The starting design was a 74-residue minibinder against a P/Homo B domain-containing protein from Shewanella colwelliana. It sat with its fourth strand paired along a target strand and its first helix over a hydrophobic patch. Binding was judged throughout from predicted structures, with nothing measured.

Target sequence: MCNLTDIVWHDLPLDGISIKTDSLDLMISPYNESTKQYDELIFKLYSFASMALSLDAQLDISNLKDMEISSFEYSQNKNTLSGTIGILPGNAGFWSVSFKDAQWSIHAST

Starting binder sequence: SFDIPLEYITKSGKKQIFTLTLIVEDGKVYVGLPIILKDELDIFDFLEKIYEKVEKEVKNDNIYLSGEILVENN

The predicted pose of the binder on its target:
Amino acid sequence: MCNLTDIVWHDLPLDGISIKTDSLDLMISPYNESTKQYDELIFKLYSFASMALSLDAQLDISNLKDMEISSFEYSQNKNTLSGTIGILPGNAGFWSVSFKDAQWSIHAST
Amino acid sequence: SFDIPLEYITKSGKKQIFTLTLIVEDGKVYVGLPIILKDELDIFDFLEKIYEKVEKEVKNDNIYLSGEILVENN
């Protein structure tokens, strides 16, 4: 079981963002000190009260592979999660994901 | 400023047309994003489509995105 506190939420490679009708998936690659390898995980946010992806950055598609999560400020209430994920999009600027009252999971990508 | 259409086809085959608002200023192309209350969207793929459309229409690769995508919970 992967807990939120088991992940370092800065300098965290972000491999993709998928928006679905009831969820947002963040594909992340945290470094695993035990295996000396990068994991491939999906951080899923779903059943949320609100969610927005803010984009305010220069767009250079050659640098999308250099995206990373720079911060994650969050709070938990019972079984829900609210917070803001800061993203450095590999260029000048900043992206963020803001959400309220979400369910969440972290699992290995297949 | 001026508007251009971006046609986006999801994996389910649904066609969505987004209106991109472009402002060319100081050697840059600013792209205003629509509010997207939609079916499945791969953000990196979507951004590649935006880049291709804008570069083709304006012949300028100095592109800046500004806007917000609201995710609906159905």
């Amino acid at each position: 079981m992967c807990n939120l506190t088991d992940i370092v939420w800065h300098d965290l490679p972000l491999d993709g963002i998928s928006i679905k009708t009831d969820s947002l998936d963040l594909m992340i690659s945290p470094y695993n000190e035990s295996t000396k390898q990068y994991d491939e995980l999906i951080f899923k946010l779903y059943s949320f009260a609100s969610m927005a992806l803010s984009l305010d950055a220069q767009l250079d598609i050659s640098n999308l592979k250099d995206m990373e999560i720079s911060s994650f400020e969050y709070s938990q209430n019972k079984n829900t999660l609210s917070g803001t994920i800061g993203i450095l999009p590999g260029n000048a600027g900043f992206w963020s994901v803001s959400f309220k009252d979400a369910q969440w999971s972290i699992h290995a990508s297949t | 400023s001026f508007d251009i259409p971006l046609e986006y086809i999801t994996k389910s085959g649904k066609k969505q047309i987004f209106t991109l608002t472009l402002i060319v200023e100081d050697g840059k192309v600013y792209v205003g994003l629509p509010i997207i209350l939609k079916d499945e969207l791969d953000i990196f793929d979507f951004l590649e489509k935006i880049y291709e459309k804008v570069e083709k229409e304006v012949k300028n690769d100095n592109i800046y995105l500004s806007g917000e995508i609201l995710v609906e919970n159905n």

Binder Ile63, Leu65, Gly67, Ile69 and Val71 made backbone hydrogen bonds along the target stretch from Leu59 to Met51, while binder Leu41 and Ile43 paired with target Ile19 and Ile17. Binder Phe44 lay against target Asp15, Gly16, Ile17, Leu64 and Met67. Each mutant was made from, and compared with, the template, meaning the best design up to that point.

E48L/V71N pushed predicted binding sharply downward, and no reliable complex was obtained. Binder Glu48 had only grazed target Ile61 and Leu64, whereas Val71 had rested against target Phe48 and Met51. A polar asparagine may suit that greasy site poorly, although the substitutions were not separated.

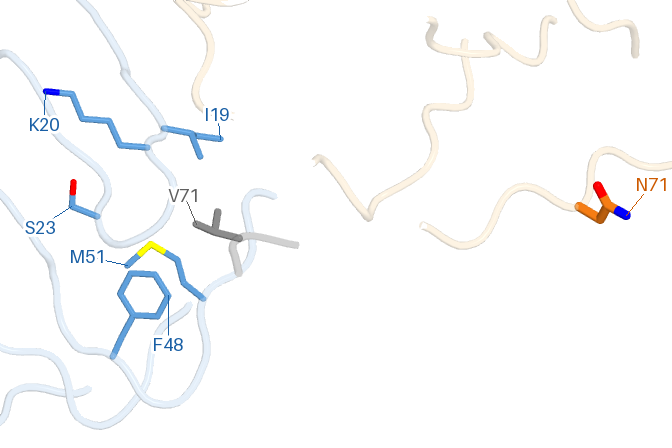
V71N overlaid on the template's pose near target Phe48 and Met51, with the old side chain gray, the new one orange and target residues blue. These views use one predicted model apiece and draw its polar contacts as dashes; the text counts only contacts that most of the models share.

After I63V/E68R, the binder was predicted to hold the target more loosely than the template did. Binder Val63 kept the backbone bond and side-chain contact with target Leu59, and Arg68 lay against target Ser54 as the glutamate had. The contacts did not explain the decline.

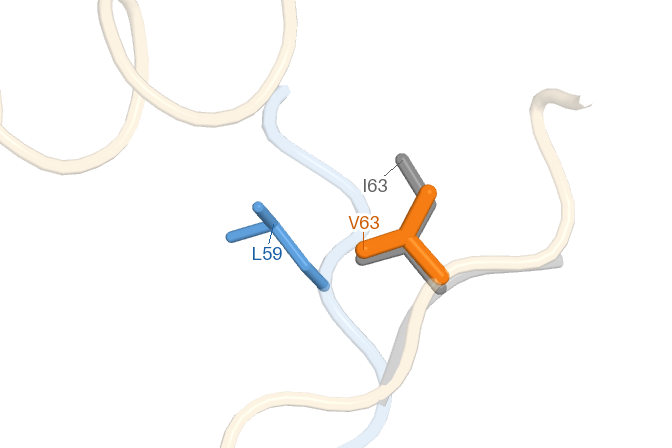
I63V beside target Leu59.

The L41I/E48D mutant was expected to bind less avidly than the template. Binder Ile41 retained the backbone bond to target Ile19, while the shorter Asp48 still brushed target Ile61 but no longer reached Leu64. That small loss was an uncertain explanation, since contacts formed elsewhere, including a hydrogen bond from binder Glu40 to target Ser18.

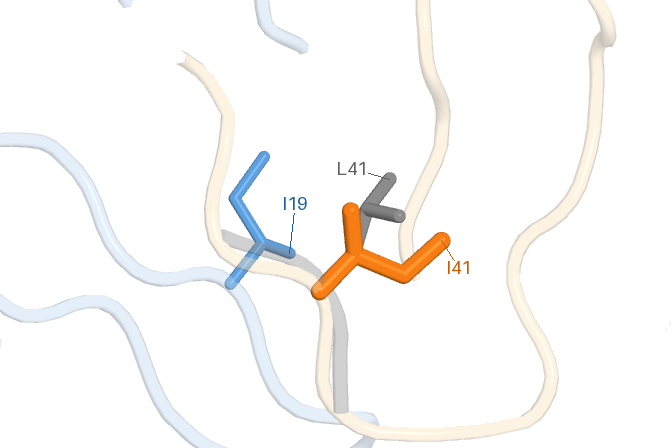
L41I beside target Ile19.

Carrying Y64E/I69V, the binder was severely impaired in predicted binding and had no dependable placement. Binder Tyr64 had covered target Asp56, Ala57 and Gln58, and Ile69 had leaned on target Leu53. Both substitutions trimmed the pairing strand's side chains, and the glutamate may also have been repelled by target Asp56.

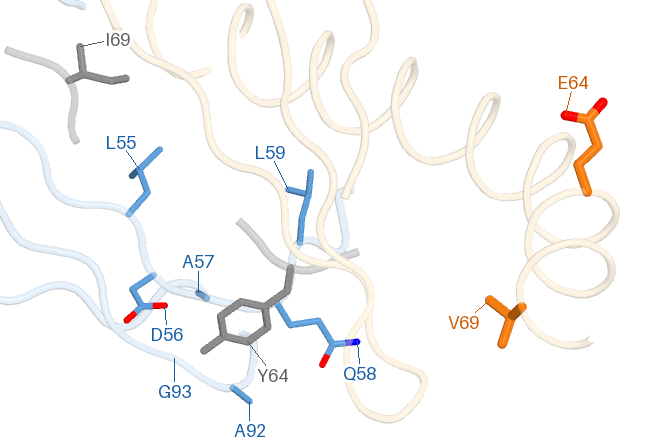
Y64E/I69V overlaid on the template's pose near target Leu55 through Leu59.

I43V/G67L seemed to help binding in the model, and this mutant became the template. Binder Val43 kept its contacts with target Ile17, Ile19 and Leu53 but gave up Trp95, which binder Phe44 now touched. Leu67 preserved the glycine's backbone bond to target Leu55, and binder Leu47 gained contact with that residue too. The helix may have settled better, or replacing a flexible glycine may have steadied the strand.

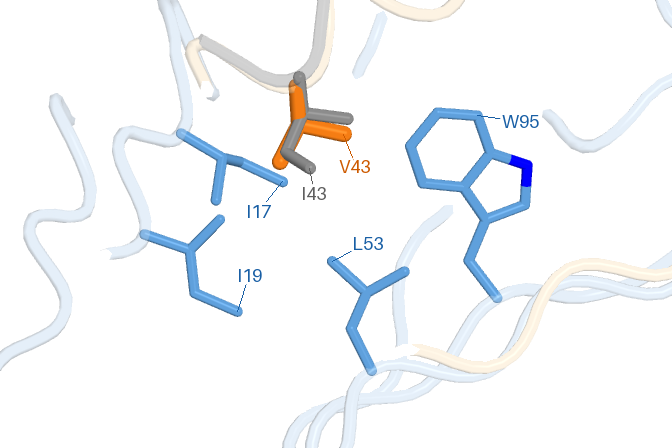
I43V among target Ile17, Ile19, Leu53 and Trp95.

Once D42E/F46L was introduced, the design became a tighter binder by prediction, and it took over as the template. Binder Asp42 had only skimmed target Ile17, but the longer Glu42 lay against target Ser18 and hydrogen-bonded to it. Position 46 made no lasting target contact with either side chain. Binder Ile50 also reached target Leu59, Ser66 bonded to target Asp56, and Leu67 settled against target Leu55, while Val43 left target Leu53. The glutamate's reach was a plausible cause, though an indirect effect of Leu46 remained possible.

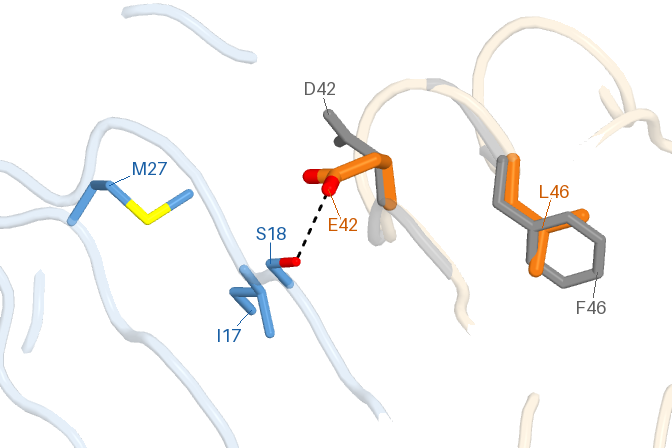
D42E/F46L with target Ile17, Ser18 and Met27.

P34L/L70I left predicted binding about where it was, so the template stayed. Binder position 34 was off the interface before and after. Ile70 only brushed target Met51 and Ala52, where the leucine had sat firmly against Ala52, suggesting that this contact contributed little.

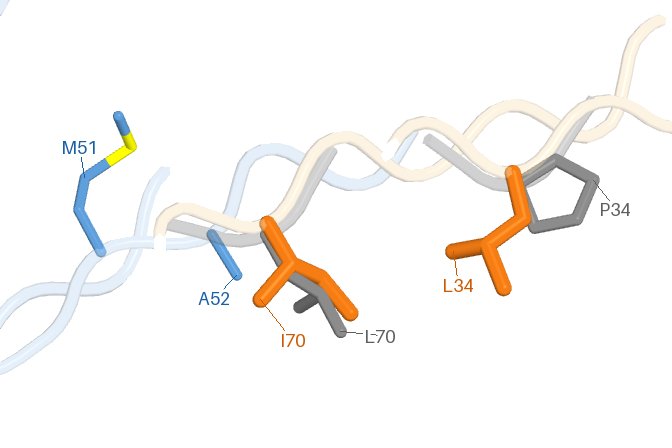
P34L/L70I with target Met51 and Ala52.

After L41I/N60I, the modelled grip was about as tight as the template's, and neither substitution was kept. Binder Ile41 again held the backbone bond to target Ile19, and position 60 stayed clear of the target. Isoleucine thus appeared tolerable at 41, which pointed tentatively to Asp48 as the liability in L41I/E48D.

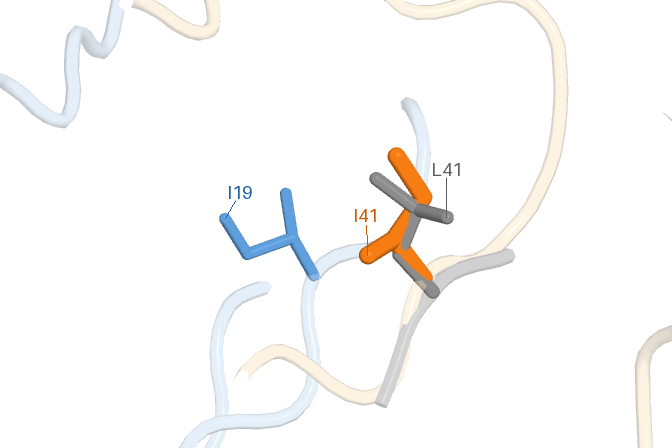
L41I next to target Ile19.

The D3P/K38P mutant was expected to bind much as the template did and was not adopted. Binder position 3 remained outside the interface. Lys38 had glanced off target Thr21, whereas Pro38 rested on target Ile19 and binder Asp39 gained a backbone bond to target Thr21. Binder Leu37 lost target Ile19 and Lys20, so the loop seemed to trade one set of contacts for another.

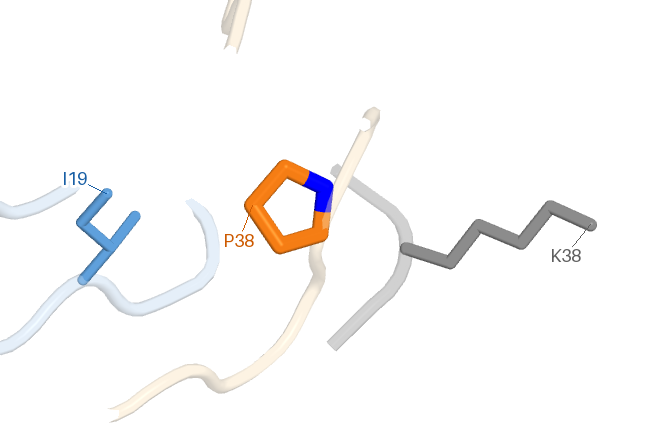
K38P beside target Ile19.

With F44N/I63F, the binder was greatly impaired in computed binding. Binder Asn44 hydrogen-bonded to the backbone of target Ile17 but lost the ring's broad contact, including that with target Leu64, Met67 and Trp95. Phe63 still engaged target Leu59, although binder Leu47 and Ile50 no longer did. A polar bond probably could not replace the buried aromatic surface.

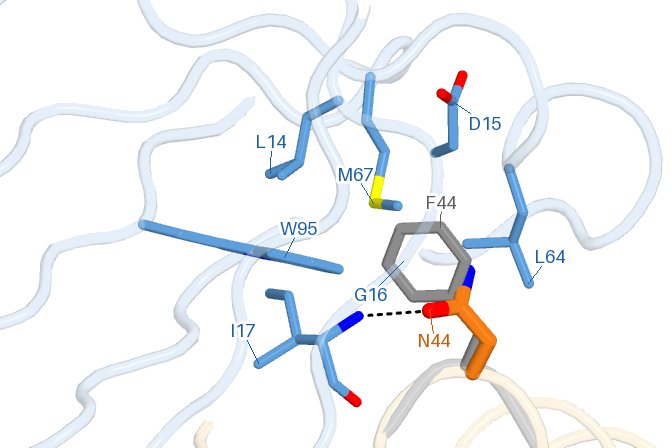
F44N among target Asp15, Gly16, Ile17, Leu64, Met67 and Trp95.

L65M/V71Y appeared to hurt predicted binding badly. Binder Met65 kept target Leu55 but lost Leu59. Tyr71 reached target Asp22 at the expense of side-chain contact with target Met51, and binder Asn73 lost its hydrogen bond to the backbone of target Phe48. The tyrosine may have been too bulky, or the methionine a poorer fit between the target leucines.

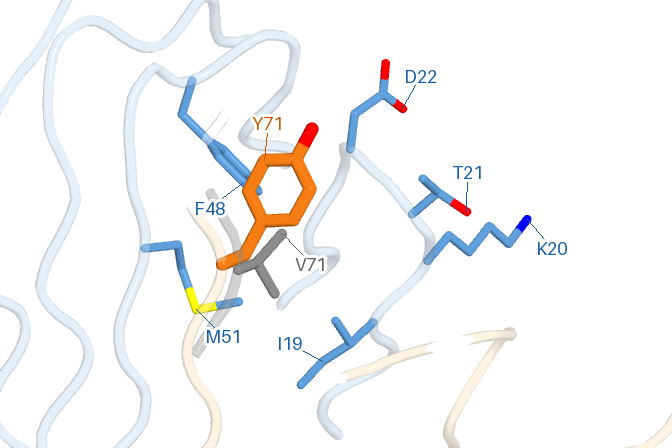
V71Y near target Thr21, Asp22, Phe48 and Met51.

Once F44I/I63Q was in place, the design became a far weaker binder in the model. Binder Ile44 touched only target Met67, and the polar Gln63 kept the backbone bond to target Leu59 without the side-chain contact. Both substitutions uncovered hydrophobic surface, and being nonpolar did not let isoleucine span the ring's site.

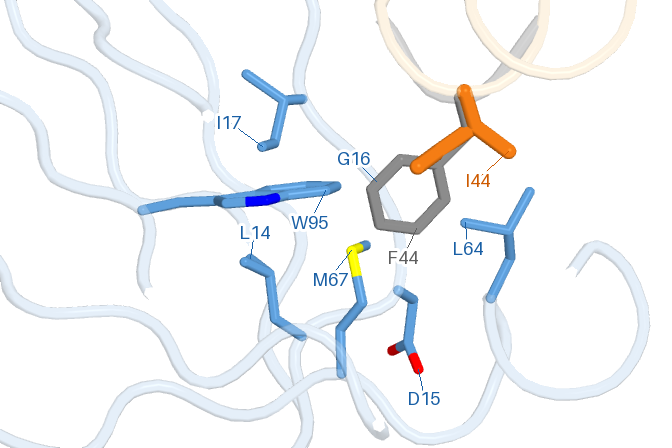
F44I among target Ile17, Leu64, Met67 and Trp95.

I50F/N73V drove predicted binding steeply downward and left the binder's position unresolved. Binder Ile50 had touched target Leu59, where a phenylalanine might crowd the helix. Asn73 had hydrogen-bonded to the backbone of target Phe48 and paired with target Ala49, and a valine side chain cannot hydrogen-bond.

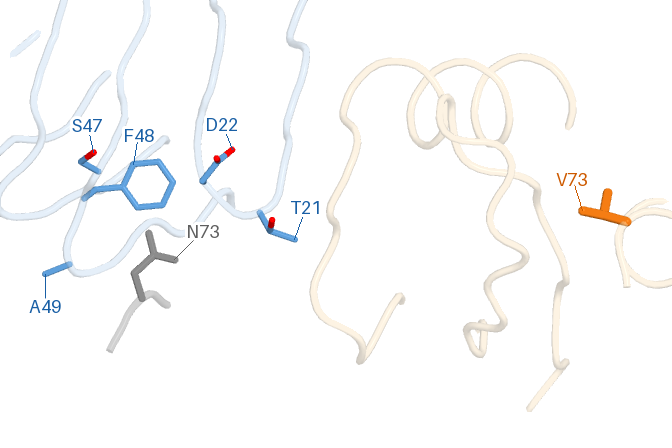
N73V overlaid on the template's pose near target Ser47, Phe48 and Ala49.

After L67E/E72M, the binder was predicted to hold on far more loosely, with no trustworthy docked structure. Binder Leu67 had nestled against target Leu55, while Glu72 had only grazed target Ala49 and Ser50. Placing a charge against that leucine seemed the likelier cost.

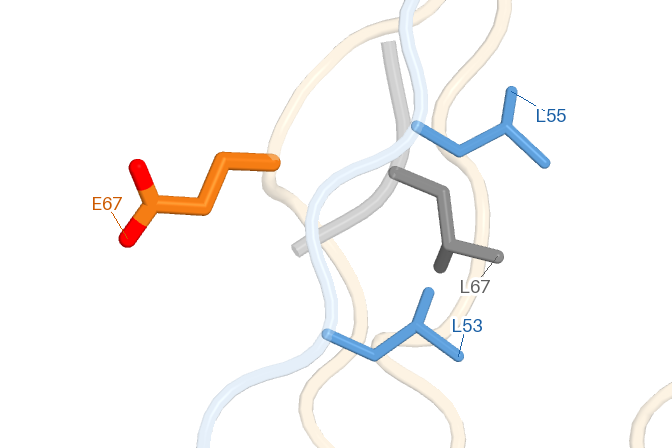
L67E overlaid on the template's pose beside target Leu53 and Leu55.

The F44V/S66L mutant was expected to bind much less avidly than the template. Binder Val44 retained only target Leu64 and Met67, and Leu66 forfeited the serine's hydrogen bond to target Asp56. That bond had also vanished in neutral mutants, so suspicion fell mainly on the missing ring.

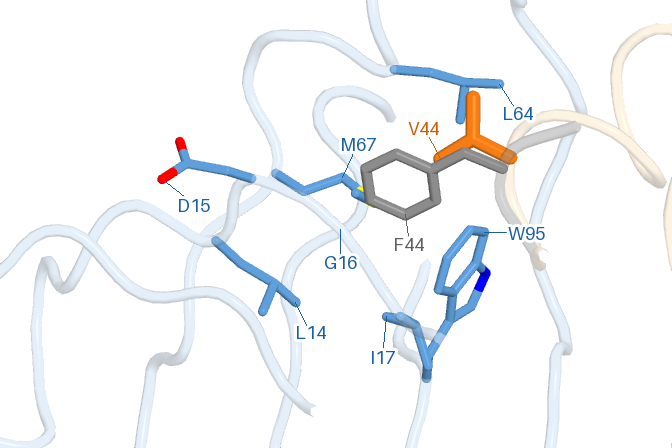
F44V among target Ile17, Leu64, Met67 and Trp95.

Carrying L37Y/V43A, the binder was heavily impaired in predicted binding, and its placement was unreliable. Binder Leu37 had lain along target Ile19, Lys20 and Thr21, and Val43 against target Ile17, Ile19 and Trp95. Alanine may have been too small to fill its hydrophobic site, or tyrosine too large for the loop.

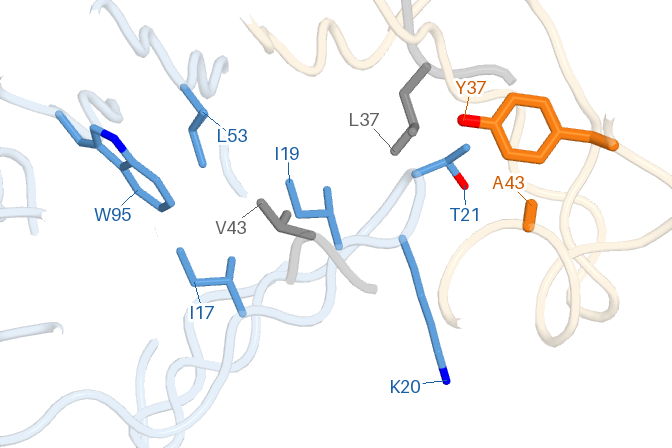
L37Y/V43A overlaid on the template's pose near target Ile17, Ile19, Lys20, Thr21 and Trp95.

L41K/L67T looked very harmful to modelled binding and gave no convincing complex. Binder Leu41 had paired with target Ile19 through its backbone, which lysine could in principle also do. Thr67 put a smaller, polar side chain beside target Leu55, but glycine had once served there, so lost bulk alone was an incomplete explanation.

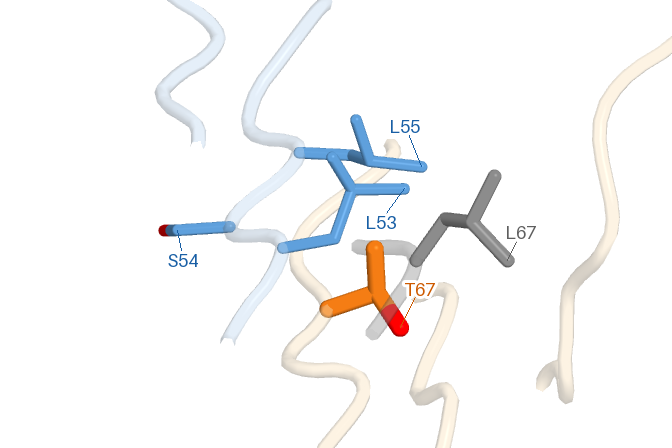
L67T beside target Leu53, Ser54 and Leu55.

Once L37N/V71I was introduced, predicted binding became neither clearly tighter nor weaker, and the template stood. Binder Asn37 let go of the target, while Leu41 moved against target Ile19, perhaps compensating. Ile71 lost target Thr21 but kept Phe48 and Met51, consistent with a site suited to compact, branched hydrophobes.

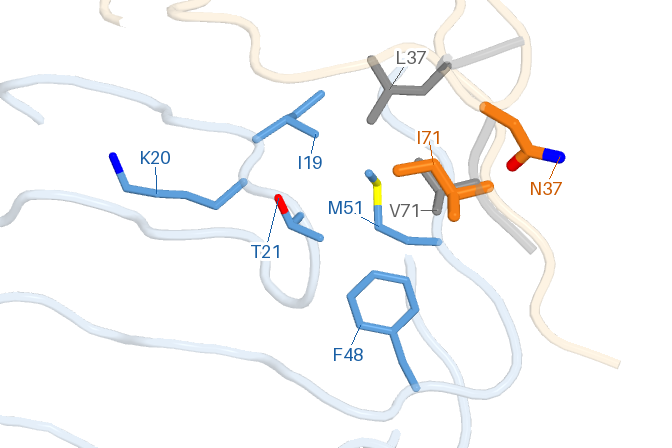
L37N/V71I with target Ile19, Lys20, Thr21, Phe48 and Met51.

The best design overall carried D42E/I43V/F46L/G67L. It had a confidently modelled interface and was predicted to bind far better than the start.

Final binder sequence: SFDIPLEYITKSGKKQIFTLTLIVEDGKVYVGLPIILKDELEVFDLLEKIYEKVEKEVKNDNIYLSLEILVENN

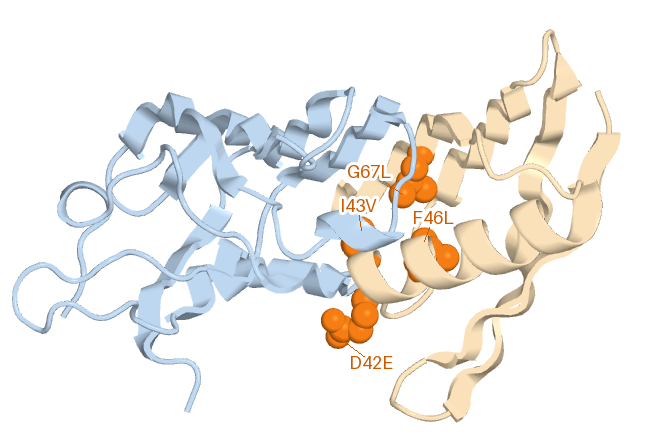
The final complex, with the target pale blue, the binder pale orange and side chains differing from the start as orange spheres.

The predictions favored a binder that paired its backbone along target Ala49 to Leu59 and with target Ile17 and Ile19, then covered the adjoining hydrophobic surface. On the binder's helix, that meant phenylalanine at 44, valine at 43 and aliphatic side chains at 47 and 50. On its strand, it meant branched hydrophobes at 63, 65, 67, 69 and 71. Glutamate at binder 42 and asparagine at 73 supplied hydrogen bonds to target Ser18 and the Phe48 backbone, while binder positions 3, 34, 38, 60 and 70 tolerated the changes tried.

Since substitutions came in pairs, individual effects remained inferences. The predictions argued most consistently against removing binder Phe44, and also against polar side chains at 67, either asparagine or tyrosine at 71, and shrinking 43 to alanine.